A minibinder against a Rheinheimera DUF2384 protein

The target was a DUF2384 domain-containing protein from Rheinheimera.

Target sequence: MTKQVKNKTSEAELRNYKAVQFAASNLFDGDMAATHKWLNEPVYGLGDKAPVNMLSSETETQQVLDLIGRLEHGVFS

Starting binder: SPDFKLFIKLQDILYDAVEGAEDEDEIEEIAEAAKDYADERFDPENLEFYYGLVDDIVEYARARRGIRALFRKRR

Predicted starting complex, target first:
Amino acid sequence: MTKQVKNKTSEAELRNYKAVQFAASNLFDGDMAATHKWLNEPVYGLGDKAPVNMLSSETETQQVLDLIGRLEHGVFS
Amino acid sequence: SPDFKLFIKLQDILYDAVEGAEDEDEIEEIAEAAKDYADERFDPENLEFYYGLVDDIVEYARARRGIRALFRKRR
Repeated sequence: MTKQVKNKTSEAELRNYKAVQFAASNLFDGDMAATHKWLNEPVYGLGDKAPVNMLSSETETQQVLDLIGRLEHGVFS
Repeated sequence: SPDFKLFIKLQDILYDAVEGAEDEDEIEEIAEAAKDYADERFDPENLEFYYGLVDDIVEYARARRGIRALFRKRR
């Protein structure tokens, strides 16, 4: 009856989405629509994967968060 | 998970719909439809989380409209 494995996976993905969305919104000065579009587009620094497709894995989620941090600090400086 | 992928697609549709909405009544209709759809598609144990994300998008849309109303008031 209970889909606990499914619930835990969905809960983790939703939690990861919230964390990534919050972090990315800082790049876009709080523009939620621009943030959402970025999260759904292929990103070069992520091997042309969209960030939203990387949130089922804690390792891939961290890769997205790491990229956001690098963009905030100016990867070229 | 299939539910998460469906939710991501619905968010994309939801952002587009609220951006195109003409007034508050349309925003409310869009939010209600999104939550009704979630009721039918998503695991009941996660519904509060999905509703929260819908509410966040609605709040974003309302904030944009509030800012626009202030600028029109200052004309």

All structures and outcomes below are computed predictions, and none was measured experimentally.

In the first trial, Q11→H/E45→M made for a worse predicted binder against the target. The binder's Q11, in helix 1, had rested against target Y17 and hydrogen-bonded to it, while E45, in a loop, had hydrogen-bonded to target N7. Histidine reaches differently from glutamine, and methionine is a poor hydrogen-bond partner, so both links may have suffered. The variant could not be placed reliably on the target, and the starting design remained the parent sequence.

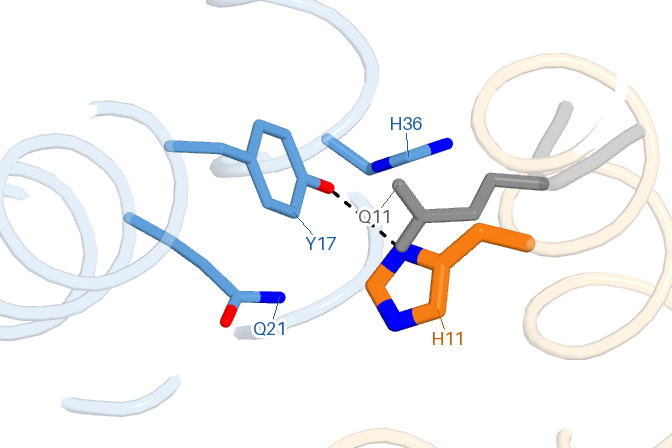
Q11→H beside target Y17, Q21 and H36, with the old side chain in gray, the new one in orange and target residues in blue. In every panel, a dashed line is a polar contact in that particular model; the description keeps to bonds found in a majority of the models.

The F49→I variant's modelled binding roughly paralleled that of the parent sequence. In helix 3, phenylalanine had lain against target L14 and K18. The smaller isoleucine kept only L14, while the binder's F4 picked up target V52. An aromatic ring therefore seemed dispensable at position 49, although the swap was not retained.

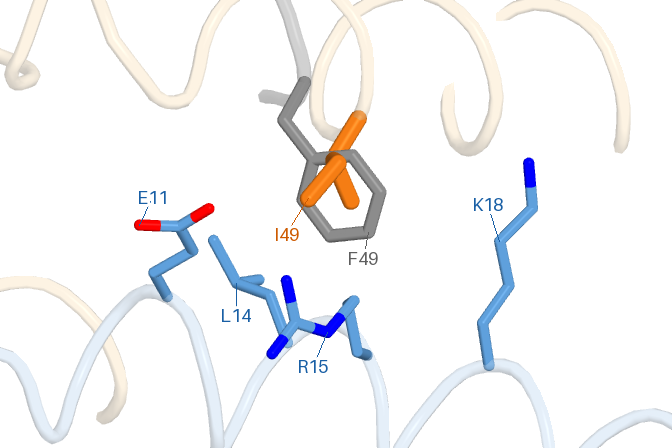
F49→I with target E11, L14, R15 and K18.

Q11→N/D12→Q/D43→E rendered the binder far less potent in the prediction. Asparagine shortened the side chain that had bonded to target Y17, and glutamine removed the charge from D12, which lay against target H36. The loop residue D43 had only grazed target N7. No dependable binding mode emerged, so disruption around Y17 and H36 was plausible but unproven.

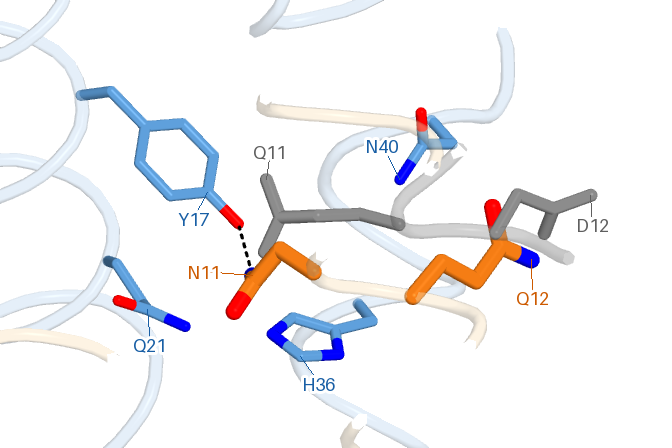
Q11→N and D12→Q with target Y17, Q21, H36 and N40.

Predicted affinity for the Y15→W variant stayed about the same. Tryptophan covered the same target residues as tyrosine had from helix 1, namely M32, A33 and H36, and a salt bridge appeared between binder E19 and target K37. This patch apparently accepted either aromatic ring, and the parent sequence kept its tyrosine.

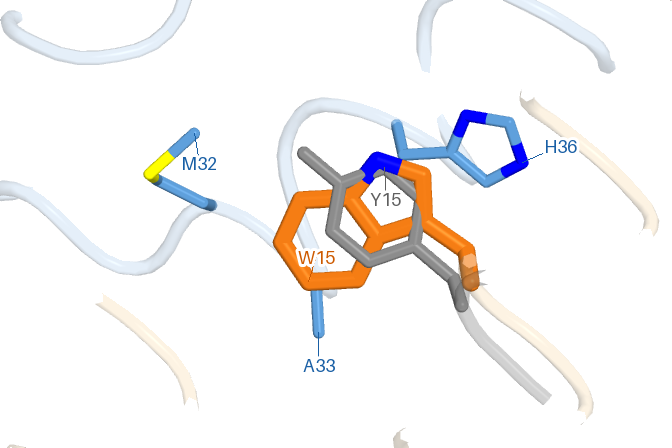
Y15→W against target M32, A33 and H36.

Against the target, F7→V/Q11→S/D16→I made for a much worse binder in the model. Of these helix 1 residues, F7 had only brushed target L14 and D16 had no lasting contact. Serine was probably too short to reproduce the hold of Q11 on target Y17, though the two new β-branched residues could also have weakened the helix. The variant's position was too uncertain to distinguish these explanations.

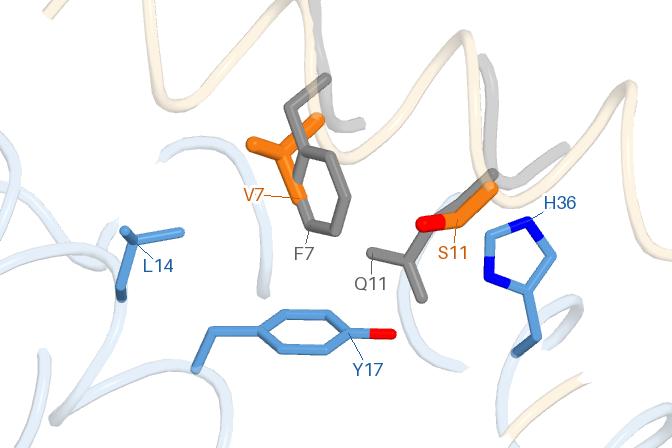
Q11→S and F7→V near target L14, Y17 and H36, with the variant laid onto the earlier design's pose.

The Y15→I/E19→W variant was predicted to underperform the parent sequence. Isoleucine lacked the flat face that tyrosine had presented to target M32, A33 and H36, and tryptophan put a bulky nonpolar group at a helix 1 site with no persistent contact. Either could have been responsible, and the model found no convincing arrangement of the complex.

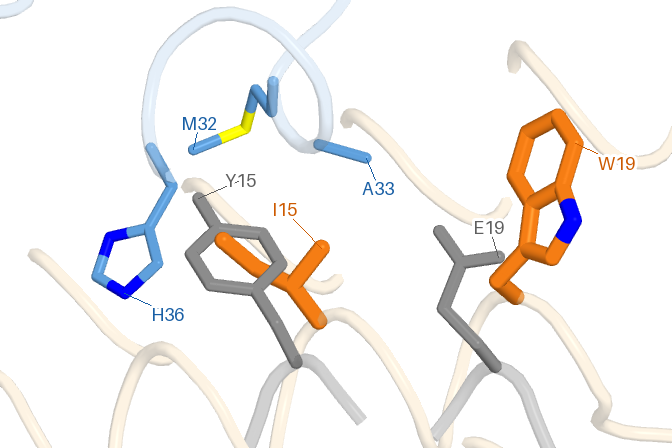
Y15→I and E19→W with target M32, A33 and H36.

F4→L/D43→P rendered the binder less potent by prediction. Near the start of helix 1, F4 had fitted among target E13, L14, Y17 and L55. Leucine offered less surface, while proline constrained the loop close to target N7. With no reliable structure for the variant, the cost could not be assigned to either swap.

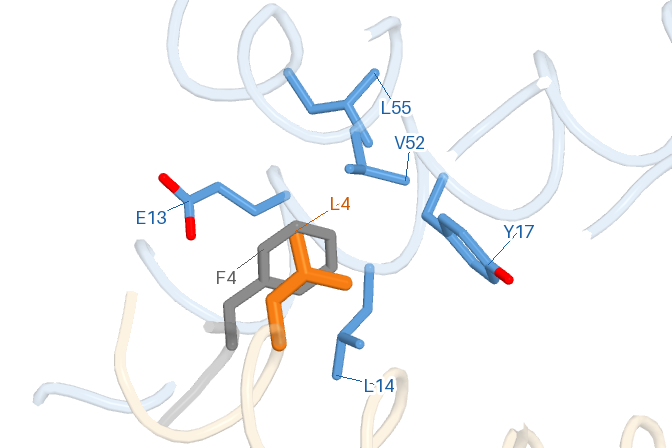
F4→L among target E13, L14, Y17, V52 and L55.

Predicted affinity for the F4→L/F49→L variant went up. The binder's L4 touched only target E13 and Y17, and L49 kept target L14 while exchanging K18 for E11. Two hydrogen bonds appeared elsewhere, one linking binder I8 to target H36 through a backbone group and one linking binder Q11 to target Q21. The smaller side chains may have let the helices settle more favorably. Leucine at position 4 was evidently acceptable in this setting, which cast suspicion on the proline in the preceding trial. Both leucines entered the parent sequence.

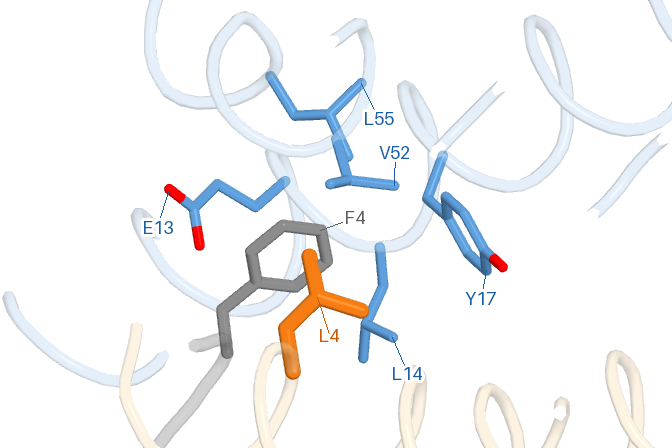
F4→L with target E13, L14, Y17, V52 and L55.

Against the target, Y15→N/N46→F made for a far worse predicted binder. Y15 had covered target M32 and H36, and the loop residue N46 had hydrogen-bonded to target S10 while touching L14. The swaps thus took a ring from a largely nonpolar patch and put one where a small polar group had served. Both were plausible mismatches, but no trustworthy pose was obtained.

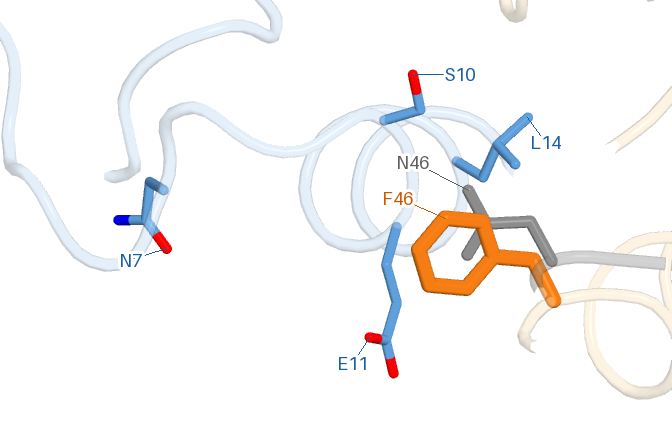
N46→F near target N7, S10, E11 and L14.

The D3→M variant's computed binding fell far short of the parent sequence's. D3 had made no consistent contact, and methionine merely skimmed target S10, yet binder I8 lost its hydrogen bond with target H36 and binder E45 let go of target N7. Local contacts did not explain so large an effect. Aspartate often stabilizes the first turn of a helix, so its role here may have been structural.

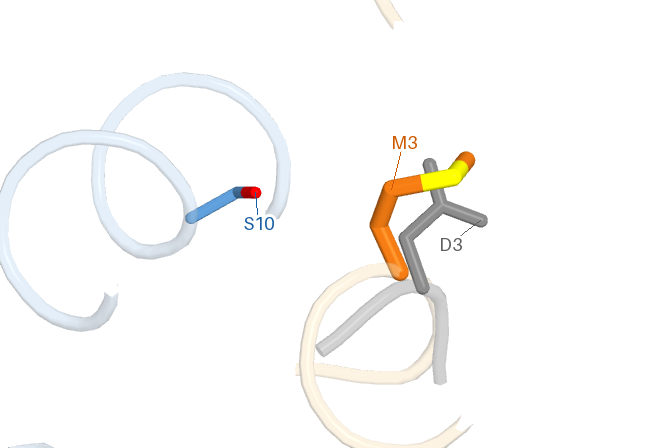
D3→M beside target S10.

K5→R/R75→Q rendered the binder more potent in the model. In helix 1, K5 had hydrogen-bonded to target N53, whereas arginine lay against target V52. The binder's L4 also reached V52, and at target H36, binder I8 gained packing and D12 a hydrogen bond. In exchange, binder S1 and I8 each lost a hydrogen bond, and Q11 no longer packed against target Y17. Position 75, at the binder's tail, had no regular contact in either form, making R5 the likelier contributor, though it was not tested alone. Both swaps were carried forward.

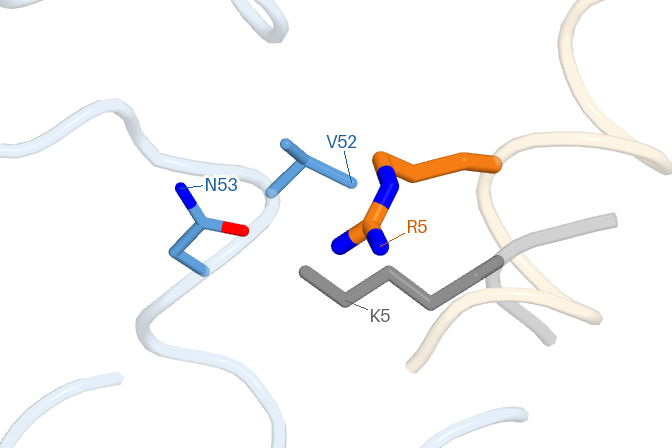
K5→R with target V52 and N53.

Predicted affinity for the D3→E/Y15→W variant went down sharply. Y15 had by now been hydrogen-bonding to the backbone of target G30 and M32 and leaning on M32, but tryptophan scarcely reached A33. Glutamate, like aspartate, made only glancing contact, and binder L4, L49 and R64 lost their contacts with target V52, E11 and D31, respectively. Since tryptophan had been tolerated earlier and D3 had already proved sensitive, position 3 was a reasonable suspect. Its shared negative charge may not have been enough to let glutamate stand in for aspartate.

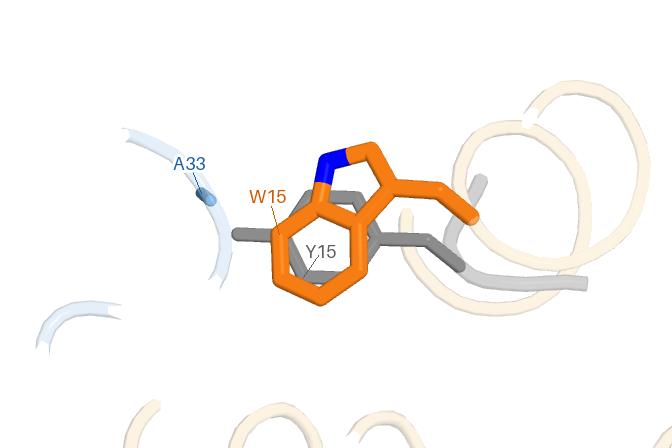
Y15→W near target A33, with the old binder laid onto the new pose.

Against the target, G52→E made for a better predicted binder. Glycine in helix 3 had hardly touched target K18, whereas glutamate formed a salt bridge with it, and binder Y60 gained contact with target Q21. This single swap supplied a complementary charge and a residue better suited to a helix, both of which probably helped. E52 joined the parent sequence.

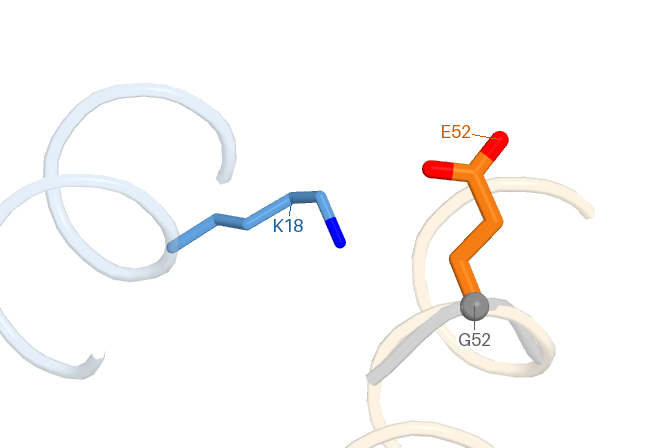
G52→E facing target K18.

The L49→F/L53→M variant was predicted to underperform the parent sequence by a wide margin. On helix 3, L49 had fitted against target E11, L14 and R15, and L53 against Y17 and K18. Phenylalanine touched L14 and K18 instead, and methionine kept only Y17. Binder Y15 and Y60 found new contacts, but L4 left target V52, and the hydrogen bonds from D12 to target H36 and from Y15 to target G30 disappeared. Changing the two leucines seemed to have shifted the whole binder.

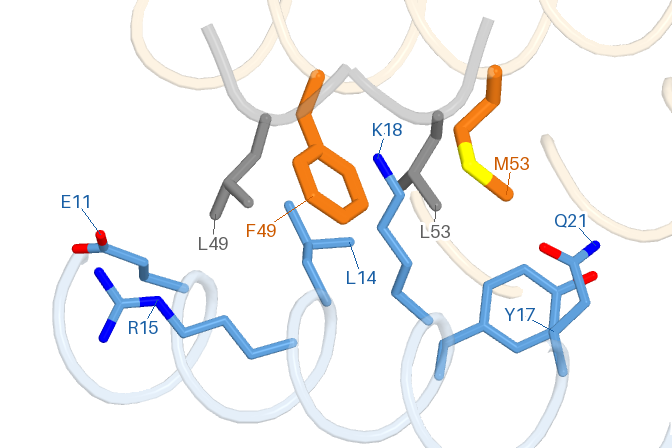
L49→F and L53→M along target E11, L14, R15, Y17, K18 and Q21.

Y15→W/E52→P rendered the binder much less potent by prediction. Tryptophan removed the hydroxyl that could bond to the target backbone at G30 and M32. Proline abolished the charge paired with target K18 and was also likely to distort helix 3. That made it the more probable cause, although the variant yielded no credible pose to confirm this.

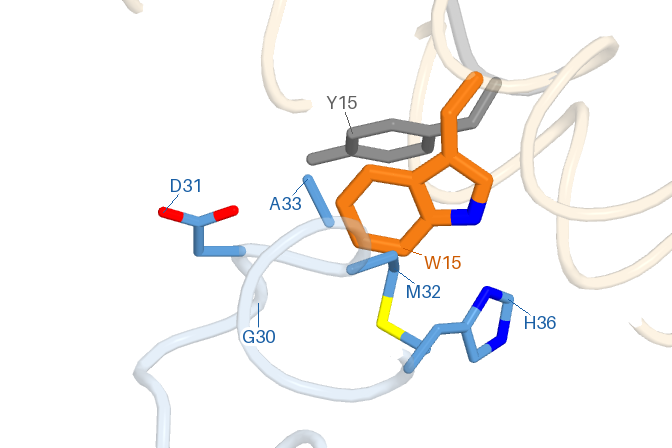
Y15→W near target G30, M32 and H36, with the variant laid onto the earlier design's pose.

Predicted affinity for the Y15→W/A38→V/Y60→A variant went up. W15 gave up tyrosine's backbone hydrogen bonds and rested on target D31 and M32. In helix 3, Y60 had spanned target Q21, S25 and M32, while alanine touched M32 alone. Position 38, in helix 2, had no sustained contact before or after. Trimming position 60 may have made room for the larger ring beside M32, but no trial separated these effects. All three swaps passed into the parent sequence.

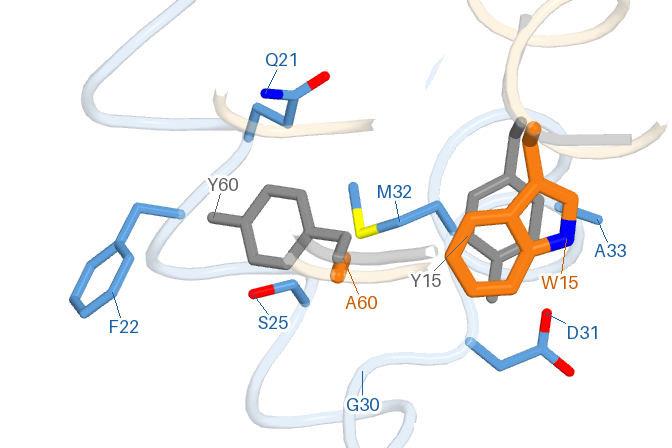
Y15→W and Y60→A around target Q21, S25, D31 and M32.

Against the target, D12→Q/L49→I/Y50→M made for a worse binder in the model. Q12 lost aspartate's hydrogen bond and packing with target H36 and only brushed N40. I49 traded target E11 for K18, and M50 retained tyrosine's contact with target L14. Binder S1 gained a hydrogen bond to target E13 and E52 a salt bridge to target R15, but S1 and L4 both released target T9, and L4 left V52. Because isoleucine at position 49 had earlier been neutral, the broken link to H36 was an attractive, if unconfirmed, explanation.

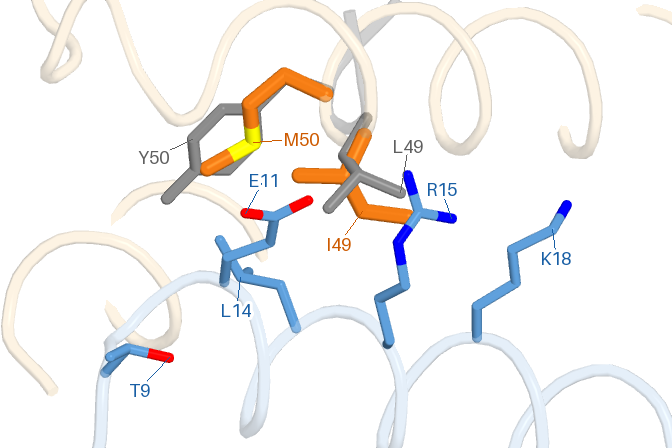
L49→I and Y50→M with target T9, E11, L14, R15 and K18.

The L47→H/A60→Y variant's predicted binding fell well below that of the parent sequence. Position 47, in helix 3, had no stable contact with the target in either form. The restored Y60 hydrogen-bonded to target S25 and lay against S25 and M32, and a few contacts formed elsewhere, yet binder S1 and L4 again lost target T9, and L4 lost V52. Tyrosine may have crowded the site now shared with W15, or histidine may have disturbed the binder's own packing.

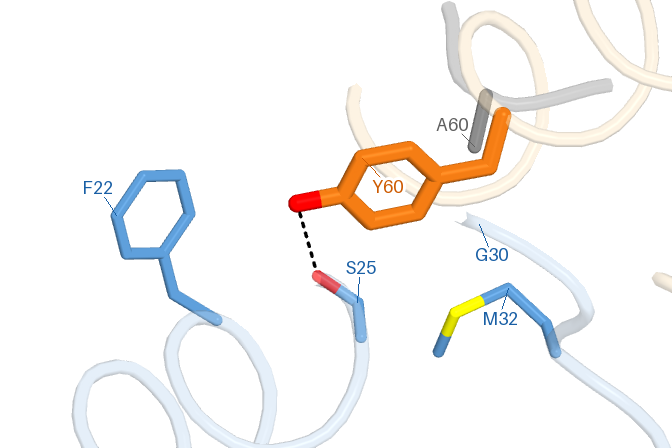
A60→Y with target F22, S25, G30 and M32.

The best design overall carried F4→L/K5→R/Y15→W/A38→V/F49→L/G52→E/Y60→A/R75→Q. It was predicted to bind far better than the starting design, and its interface was modelled with confidence.

Final binder: SPDLRLFIKLQDILWDAVEGAEDEDEIEEIAEAAKDYVDERFDPENLELYYELVDDIVEAARARRGIRALFRKRQ

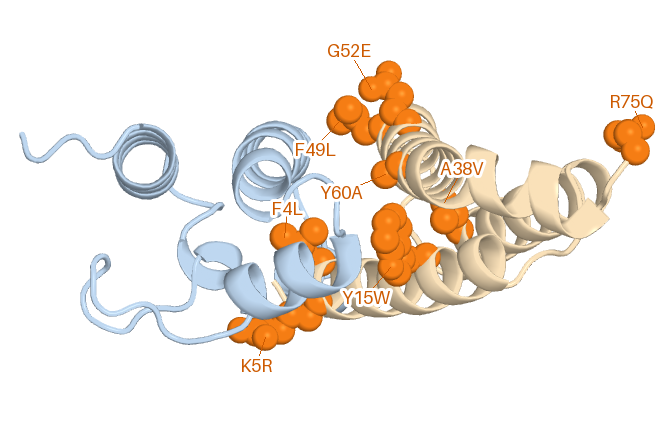
The whole final complex, with the target in pale blue, the binder in pale orange and side chains that differ from the start as orange spheres.

The predictions favored a binder that laid moderately sized nonpolar side chains from helices 1 and 3 across target L14 and Y17, as L4, I8, L49 and L53 did, with Y50 also covering L14. Around these, they favored well-placed polar groups: binder Q11 bonding to target Y17, Q21 and H36, D12 to H36, R5 to N40 and N53, and N46 to the backbone of T9. Target K18 suited acidic partners, supplied by binder E52 and D56, and target K8 paired with binder D43. Target M32 was best served by an aromatic ring at binder position 15, with I57 and a small residue at position 60 alongside the tryptophan.

The predictions disfavored replacing binder D3, despite its slight contact with the target. Variants that altered Q11 or D12, removed the ring at position 15, put phenylalanine at 46 or introduced proline at 43 or 52 also fared worse, as did those that restored the aromatic residues at 49 or 60. Those swaps always came with others, so they marked likely hazards whose individual costs remained uncertain.